Antibody Fv variants against D-ribose pyranase from Anaerococcus

An aspartate just after a proline in a surface loop is the landmark of this site on Anaerococcus D-ribose pyranase. Glutamates lie nearby, and the preceding helix displays lysines and a leucine.

Target sequence: MKEKGILNSEISKRLSDLGHTDLIAVGDCGLPIDSDKKIDLALKLGEPKFIDVLEILLSDFGCEYYYLAKEIKEKNPSQEENIKKLLPDIECEYISHEEFKKKLKDVKFVIRTGENTPYSNIILRSKNIF

Starting Fv: VH: QVQLVQSGAEVKKPGASVKVSCKASGYYIDFYSTHWVRQAPGQGLEWMGRIAVFTGRAKYAPRLQDRVTMTRDTSTSTVYMELSSLRSEDTAVYYCARSGSGKGFDYWGQGTTVTVSS VL: DVVMTQSPLSLPVTLGQPASISCKSSQSVLFSNGYNGLHWFQQRPGQSPRRLIYKASNRSSGVPDRFSGSGSGTDFTLKISRVEAEDVGVYYCMQDYNLPYTFGQGTRLEIK

A model of the two together, with the target as the first chain:
């Protein structure tokens, strides 16, 4: 049995297929996601939590840049703080939630979590792994 | 005021280990990575590795990864670097440095001299 | 590894005259968001390094405006418009685009 890393085979496969500058996302349970891009991990409201999924994803994903909706600053500052602690070396761009949803069209896949707190969504840019 | 204060100079024999501390003040260390950079006498700077303080995850320079360990104690705002199996070429000044948001190393410790001699 | 090459390695300069230091990377250090993972540090004799310039062209707080950085991709330059006695030291470029992070060899600036 695999003892370390991401056990979800679909996530592991999709991560292996990423190229430099490819975009991926992790989102709350309400984020509108095209079915062909969705990896649905939502079990029930609140589970799995966005931050727990993000932490595990980052164990096997090299991030060079990320995007958050600017509304997170006022509406969910504790989640913003948690995200920054997981990505201390990485620069963030804040965009409107409407711009965020448009940018989702460009991502390779989206992991849907059970998270039910507002604006708990992130777009991550893949880093050159050489 | 942001400040990084390192432990004092050390003299070691080959084959020993050294552990250098870097105590931070004036900021919440969980929001930053702490890096270690060394400088052999008369030489340039060599990046050794970093620790993302909140998660405790570290990345090391490949040349050193079998011998270096970086840890932290958030309750004391302190980061540690331990280098094992010391050799004479490990004689250097060891610096800790803070980074965040892709802006390089904005604050540096005063340096810790480690001398490895028989 | 990304190799950072500085020139010159020794730079004697007359007080009040300009100085220029080149840094070239073995591969591009330009991030997709338009910023370069390239930073400049000054190490005065007997002191820790201090950051002068970050992201190729941004001057750090407290750094005199006679220091400027330019360049993108693989070719970068640090300029001092009028060298002062306090500018003596070794200047390093560093890339943080790829692990391991790497420094140039250093340029020793001296007053002749």
């Amino acid at each position: 049995m695999k003892e370390k890393g991401i056990l979800n085979s679909e996530i592991s496969k999709r991560l292996s297929d990423l190229g430099h500058t490819d975009l991926i996302a992790v989102g709350d349970c309400g984020l509108p996601i095209d079915s062909d891009k969705k990896i649905d991990l939502a079990l029930k409201l609140g589970e799995p939590k966005f931050i727990d999924v993000l932490e595990i994803l980052l164990s096997d994903f090299g991030c060079e840049y990320y995007y958050l909706a600017k509304e997170i600053k006022e509406k969910n500052p504790s989640q913003e703080e948690n995200i920054k602690k997981l990505l201390p070396d990485i620069e963030c761009e804040y965009i409107s939630h409407e711009e965020f949803k448009k940018k989702l069209k460009d991502v390779k896949f989206v992991i849907r979590t059970g998270e039910n707190t507002p604006y708990s969504n992130i777009i991550l840019r893949s880093k050159n792994i050489f | 005021q942001v400040q990084l204060v390192q432990s004092g100079a050390e003299v070691k024999k080959p084959g020993a280990s050294v552990k250098v501390s870097c105590k931070a003040s004036g900021y919440y260390i969980d929001f930053y990575s702490t890096h270690w950079v060394r400088q052999a006498p008369g030489q340039g700077l060599e990046w050794m590795g970093r620790i993302a303080v909140f998660t405790g995850r570290a990345k090391y320079a490949p040349r050193l990864q079998d011998r270096v360990t970086m840890t932290r104690d958030t309750s004391t705002s302190t980061v540690y670097m331990e280098l094992s199996s010391l050799r004479s070429e490990d004689t250097a000044v060891y610096y800790c440095a803070r980074s965040g948001s892709g802006k390089g190393f904005d604050y540096w410790g005063q340096g810790t001299t480690v001398t490895v001699s028989s | 590894d990304v190799v950072m090459t500085q020139s010159p390695l020794s730079l004697p300069v007359t007080l009040g005259q300009p100085a220029s230091i080149s840094c070239k990377s073995s591969q591009s250090v330009l991030f997709s968001n338009g910023y370069n993972g390239l930073h400049w540090f000054q190490q005065r004799p007997g002191q820790s390094p201090r950051r002068l310039i970050y992201k190729a062209s941004n001057r750090s707080s407290g750094v005199p405006d006679r220091f400027s950085g330019s360049g993108s991709g693989t070719d970068f330059t640090l300029k001092i418009s009028r060298v002062e006695a306090e500018d003596v030291g070794v200047y390093y470029c560093m890339q943080d685009y790829n692990l391991p992070y790497t420094f140039g060899q250093g340029t020793r600036l001296e007053i002749k």

All structures and binding changes here are computed, and none is measured. Numbering runs sequentially along each chain, without an antibody scheme, and binder residues are labelled heavy or light. Each variant is compared with the parent sequence, meaning the best design so far.

Changing light tyrosine 35 to asparagine, in CDR-L1, raises predicted affinity sharply. The starting Fv cannot be placed reliably on the target, whereas this variant settles with light Asn35 hydrogen bonded to target Glu91. A short amide donor may reach that carboxylate where a bulky ring fits poorly, though there is no trustworthy starting pose to compare. This becomes the parent sequence.

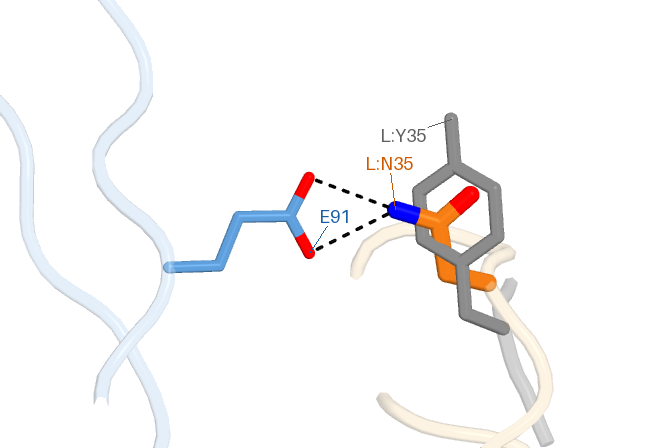
Light tyrosine 35 to asparagine beside target Glu91, with the old side chain gray, the new one orange and the target blue. Only one of the repeated predictions is pictured each time, with dashes for its possible hydrogen bonds; a bond that most other predictions lack is treated as absent in the text.

Heavy alanine 52 to asparagine, in CDR-H2, scores above the parent sequence. The alanine only grazes target Pro88, while the asparagine hydrogen bonds to the backbone of target Lys85. Salt bridges also appear from heavy Asp30 to target Lys85 and from heavy Arg57 to target Glu55. Backbone carbonyls near the end of a helix are often available to a donor, so the amide plausibly helps seat the heavy chain there. The change is carried forward.

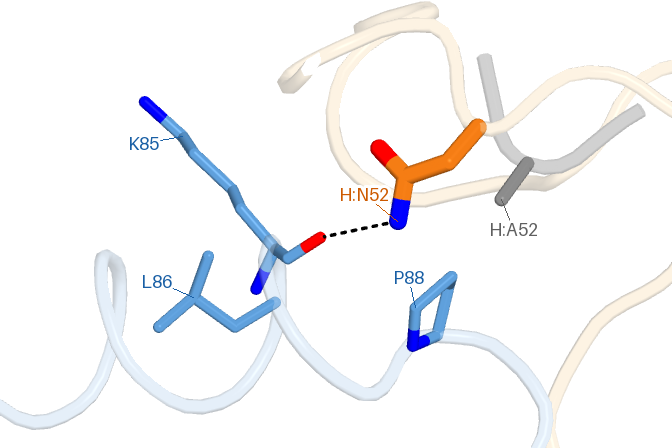
Heavy alanine 52 to asparagine, with target Lys85, Leu86 and Pro88.

With heavy serine 101 to glutamine, in CDR-H3, predicted affinity is about the same. Both residues make a backbone-to-backbone hydrogen bond with target Pro88, which needs no particular side chain. Light Asn98 loses its hydrogen bond to target Lys127 at no evident cost. The parent sequence stays.

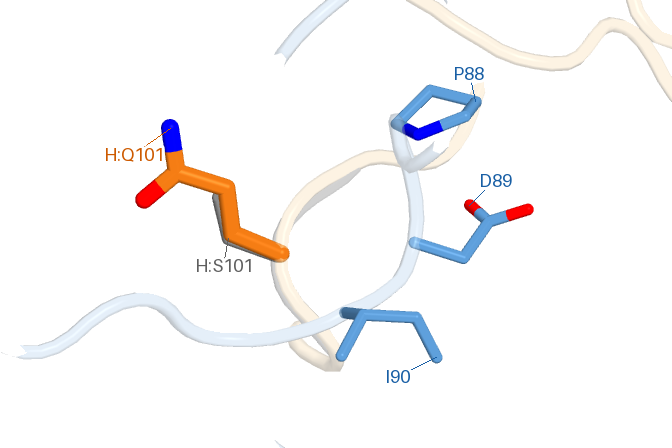
Heavy serine 101 to glutamine near target Pro88, Asp89 and Ile90.

Heavy phenylalanine 54 to leucine, in CDR-H2, is predicted to weaken binding greatly. The ring rests against target Lys85 and Leu86, and with leucine the complex no longer has a dependable pose. Leucine is also hydrophobic, so the likely need is a broad aromatic face to cover the lysine's methylenes and the adjacent leucine. Phenylalanine is retained.

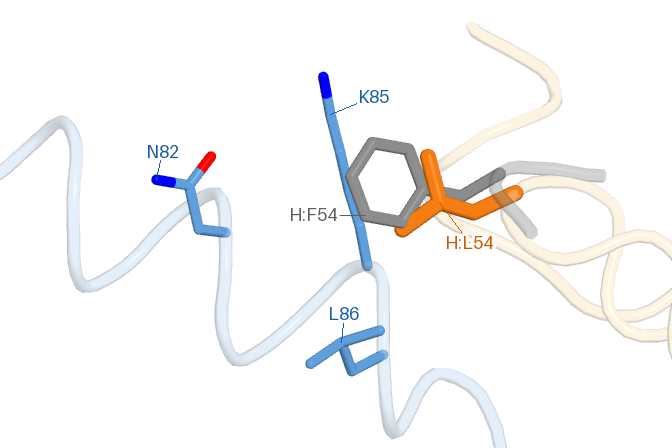
Heavy phenylalanine 54 to leucine beside target Asn82, Lys85 and Leu86.

Light phenylalanine 31 to tyrosine, in CDR-L1, scores level with the parent sequence. Either ring lies against target Glu64, although light Ser32 loses its backbone hydrogen bond to that glutamate. The added hydroxyl brings no apparent benefit and is not kept.

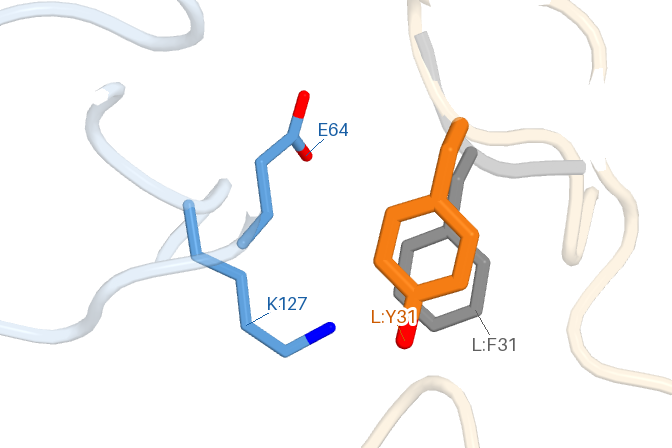
Light phenylalanine 31 to tyrosine, with target Glu64 and Lys127.

On changing heavy tyrosine 28 to aspartate, in CDR-H1, predicted affinity rises. The tyrosine has no consistent target contact, and the aspartate merely brushes target Lys85, while heavy Asp30 loses its salt bridge to that lysine. These contacts do not explain the gain, though extra negative charge near the helix's lysines may help at a distance. This variant becomes the parent sequence.

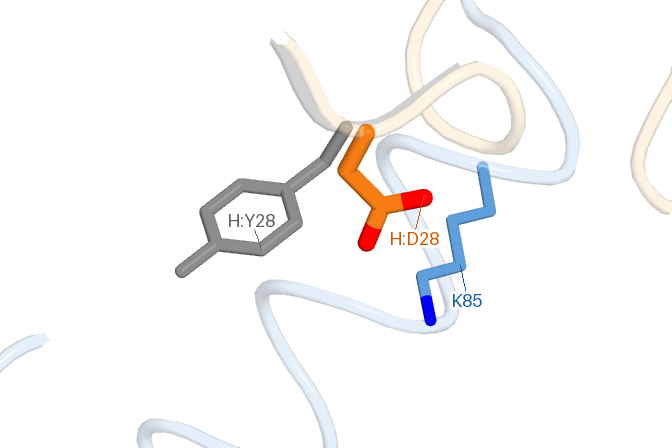
Heavy tyrosine 28 to aspartate near target Lys85.

Light phenylalanine 31 to alanine leaves predicted binding essentially unchanged. Alanine still touches target Glu64, and light Tyr97 gains a hydrogen bond to that glutamate and packing against target Lys127. Either the ring contributes little or these new contacts make up for it. The change is not adopted.

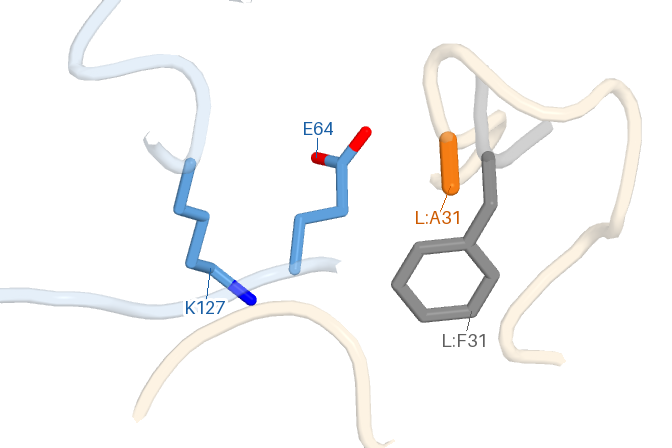
Light phenylalanine 31 to alanine beside target Glu64 and Lys127.

Heavy glycine 100 to leucine, in CDR-H3, is neither superior nor inferior by the score. Glycine skims target Pro88 and Asp89, whereas leucine sits against the proline, and heavy Arg50 adds packing against target Asp89. There seems to be room for bulk but no net reward for it, so glycine stays.

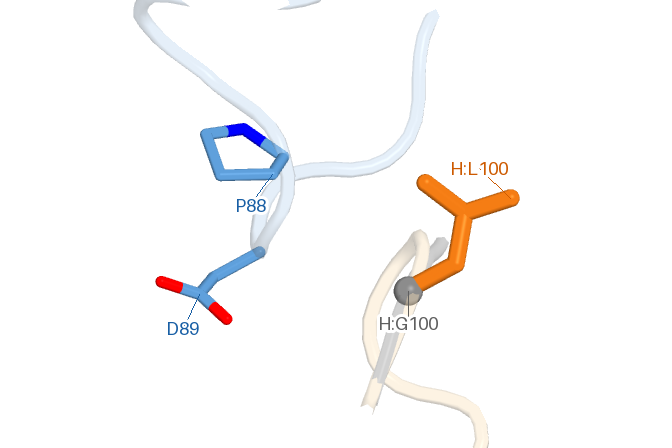
Heavy glycine 100 to leucine, with target Pro88 and Asp89.

For heavy serine 101 to glycine, predicted affinity holds steady. The main-chain hydrogen bond to target Pro88 survives removal of the side chain, suggesting that the hydroxyl adds little. The parent sequence keeps serine.

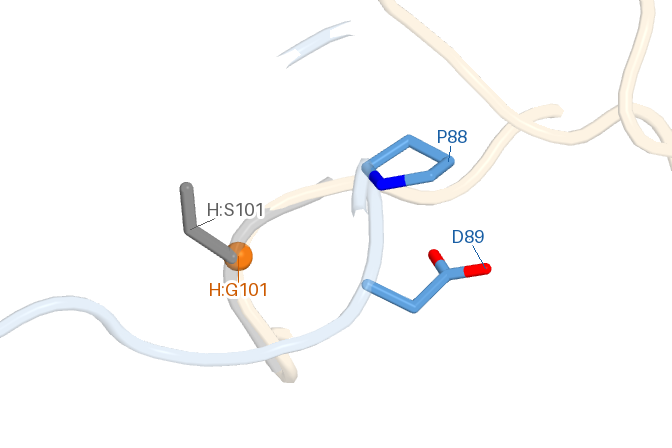
Heavy serine 101 to glycine near target Pro88 and Asp89.

Heavy arginine 50 to lysine, in CDR-H2, scores about the same as the parent sequence. Lysine's amine takes over the salt bridge to target Asp89, so that pairing apparently does not require arginine's forked guanidinium group. Arginine remains in place.

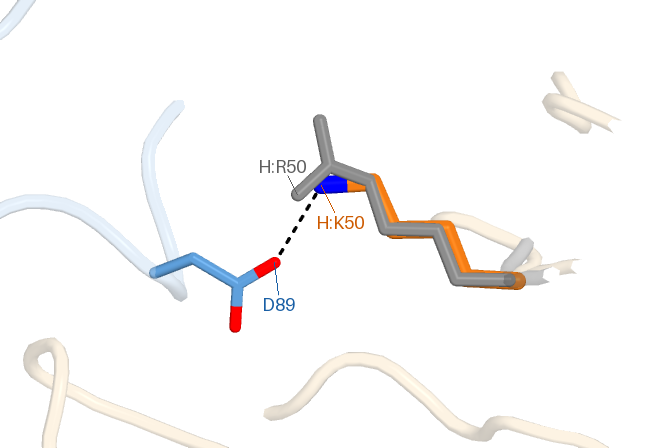
Heavy arginine 50 to lysine beside target Asp89.

Changing heavy serine 101 to glutamate makes no clear difference to predicted binding. The backbone bond to target Pro88 persists. A new carboxylate might be expected to repel this acidic loop, so its tolerance suggests that the side chain points toward solvent. The change is not carried forward.

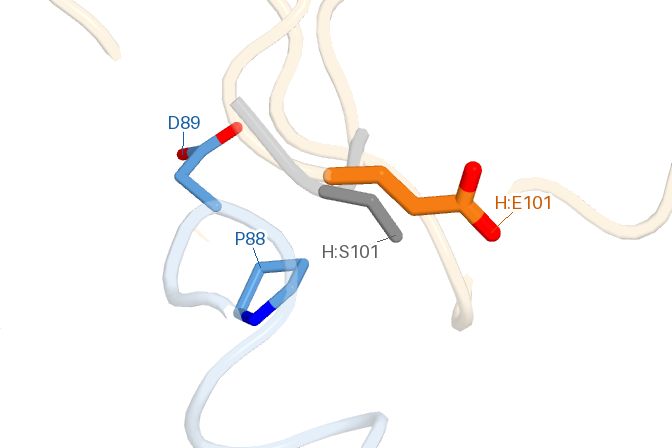
Heavy serine 101 to glutamate, with target Pro88 and Asp89.

With heavy arginine 50 to methionine, predicted affinity is much as before. The salt bridge to target Asp89 gives way to a glancing contact. Pairing charges costs them some of their bound water, and that aspartate has other partners in the parent sequence, so the bridge may be worth little overall. The parent sequence stands.

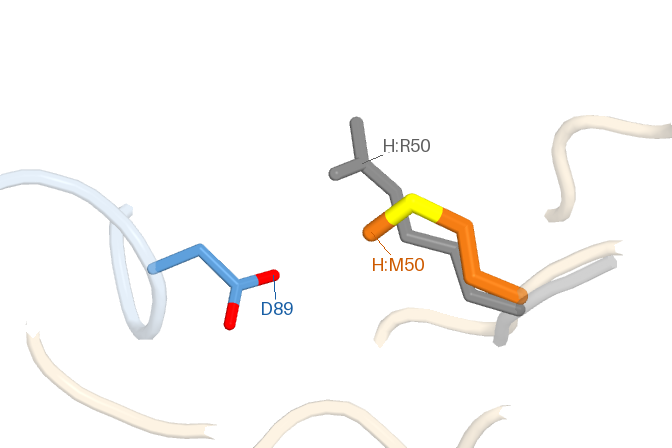
Heavy arginine 50 to methionine near target Asp89.

Heavy arginine 57 to serine, in CDR-H2, scores on a par with the parent sequence. Arginine forms a salt bridge with target Glu55, while serine makes no lasting target contact. This bridge also looks dispensable, as ion pairs exposed to water often are. Serine is not adopted.

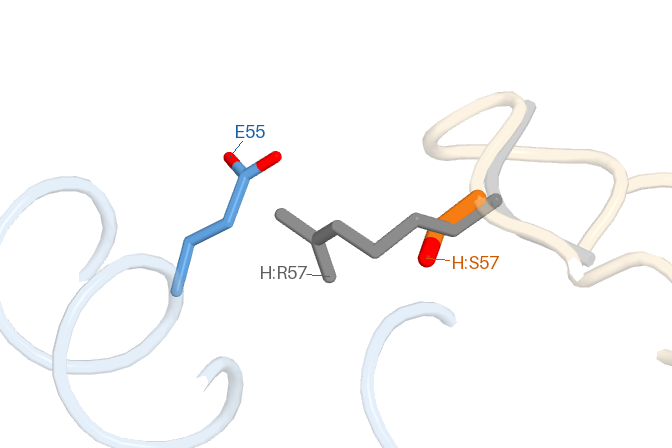
Heavy arginine 57 to serine beside target Glu55.

Heavy phenylalanine 54 to tyrosine is predicted neither to strengthen nor to weaken binding. Tyrosine covers target Lys85 and Leu86 as phenylalanine does. Set beside the leucine variant, this supports the aromatic ring as the feature that matters, with the hydroxyl simply tolerated. Phenylalanine stays.

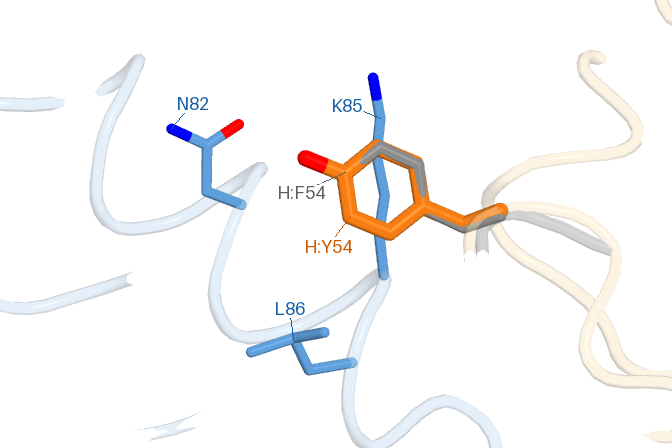
Heavy phenylalanine 54 to tyrosine, with target Asn82, Lys85 and Leu86.

The variant with heavy serine 99 to phenylalanine, in CDR-H3, is comparable to the parent sequence by the score. A hydrogen bond to target Asp89 is traded for packing against the same residue, and heavy Ser101 loses its backbone bond to target Pro88. The new packing may offset those losses. Serine is retained.

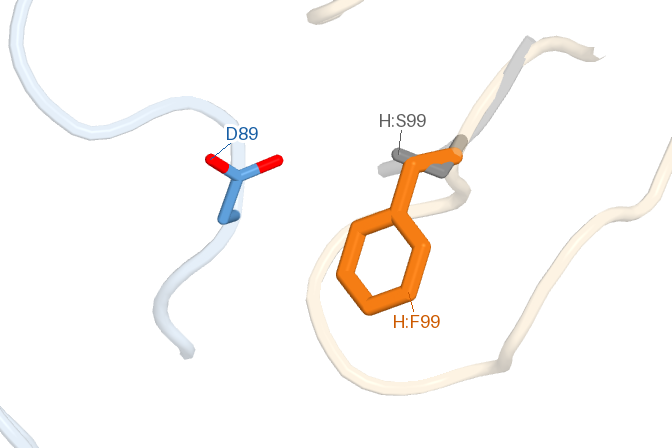
Heavy serine 99 to phenylalanine near target Asp89.

On changing heavy serine 33 to lysine, in CDR-H1, predicted affinity falls steeply. Serine hydrogen bonds to target Asp89, but lysine, despite its complementary charge, lies against target Pro88 instead. Heavy Phe31 loses its packing with target Lys84, while heavy Thr55 meets target Glu55 and heavy Gly100 gains a backbone hydrogen bond to target Asp89. The long side chain probably cannot fit where the hydroxyl sits and shifts the interface. The change is dropped.

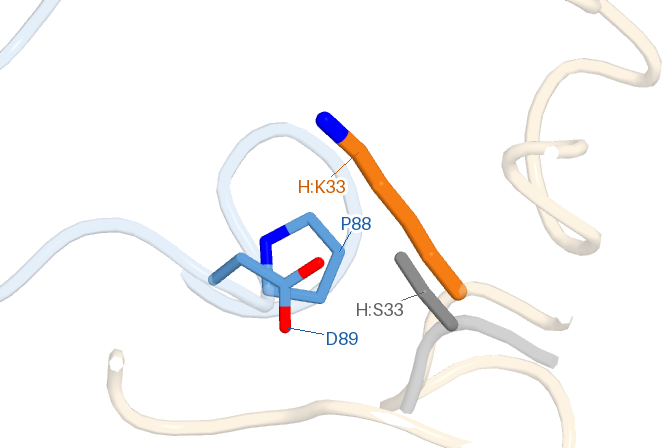
Heavy serine 33 to lysine beside target Pro88 and Asp89.

The best design combines light tyrosine 35 to asparagine, heavy alanine 52 to asparagine and heavy tyrosine 28 to aspartate. It scores far above the start, and its interface is predicted with moderate confidence.

Final Fv: VH: QVQLVQSGAEVKKPGASVKVSCKASGYDIDFYSTHWVRQAPGQGLEWMGRINVFTGRAKYAPRLQDRVTMTRDTSTSTVYMELSSLRSEDTAVYYCARSGSGKGFDYWGQGTTVTVSS VL: DVVMTQSPLSLPVTLGQPASISCKSSQSVLFSNGNNGLHWFQQRPGQSPRRLIYKASNRSSGVPDRFSGSGSGTDFTLKISRVEAEDVGVYYCMQDYNLPYTFGQGTRLEIK

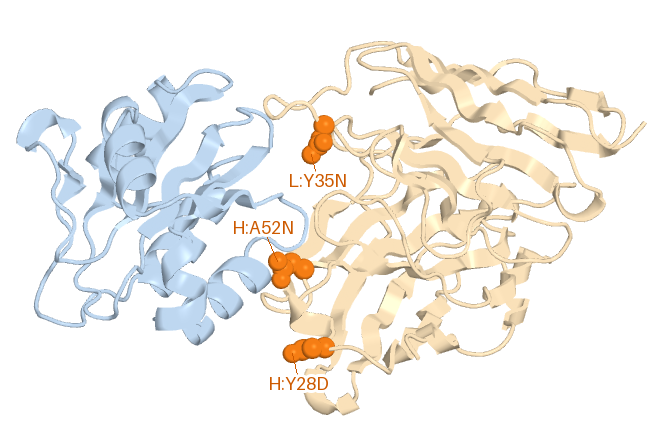
The whole final complex, with the target pale blue, the binder pale orange and side chains that differ from the start as orange spheres.

Against this target, the predictions favor compact hydrogen bond donors at the acidic loop and the adjoining helix end. Light Asn35 meets target Glu91 alongside light Asn33 and Lys55, heavy Ser33 meets target Asp89, and heavy Asn52 reaches the backbone of target Lys85. They also favor an aromatic ring at heavy position 54, over target Lys85 and Leu86, and aspartate over tyrosine at heavy position 28, for less certain reasons. Heavy Phe31 lies along target Glu81, Lys84 and Lys85, although no variant tests it directly.

There is latitude at heavy positions 50, 57, 99, 100 and 101 and at light position 31, at least for these changes taken singly, so a visible salt bridge or extra packing need not mean higher predicted affinity. The predicted choices to avoid are tyrosine at light 35, leucine at heavy 54 and lysine at heavy 33. In these models, the site favors short, well-placed polar side chains and a flat ring against the helix over simple matching of charges.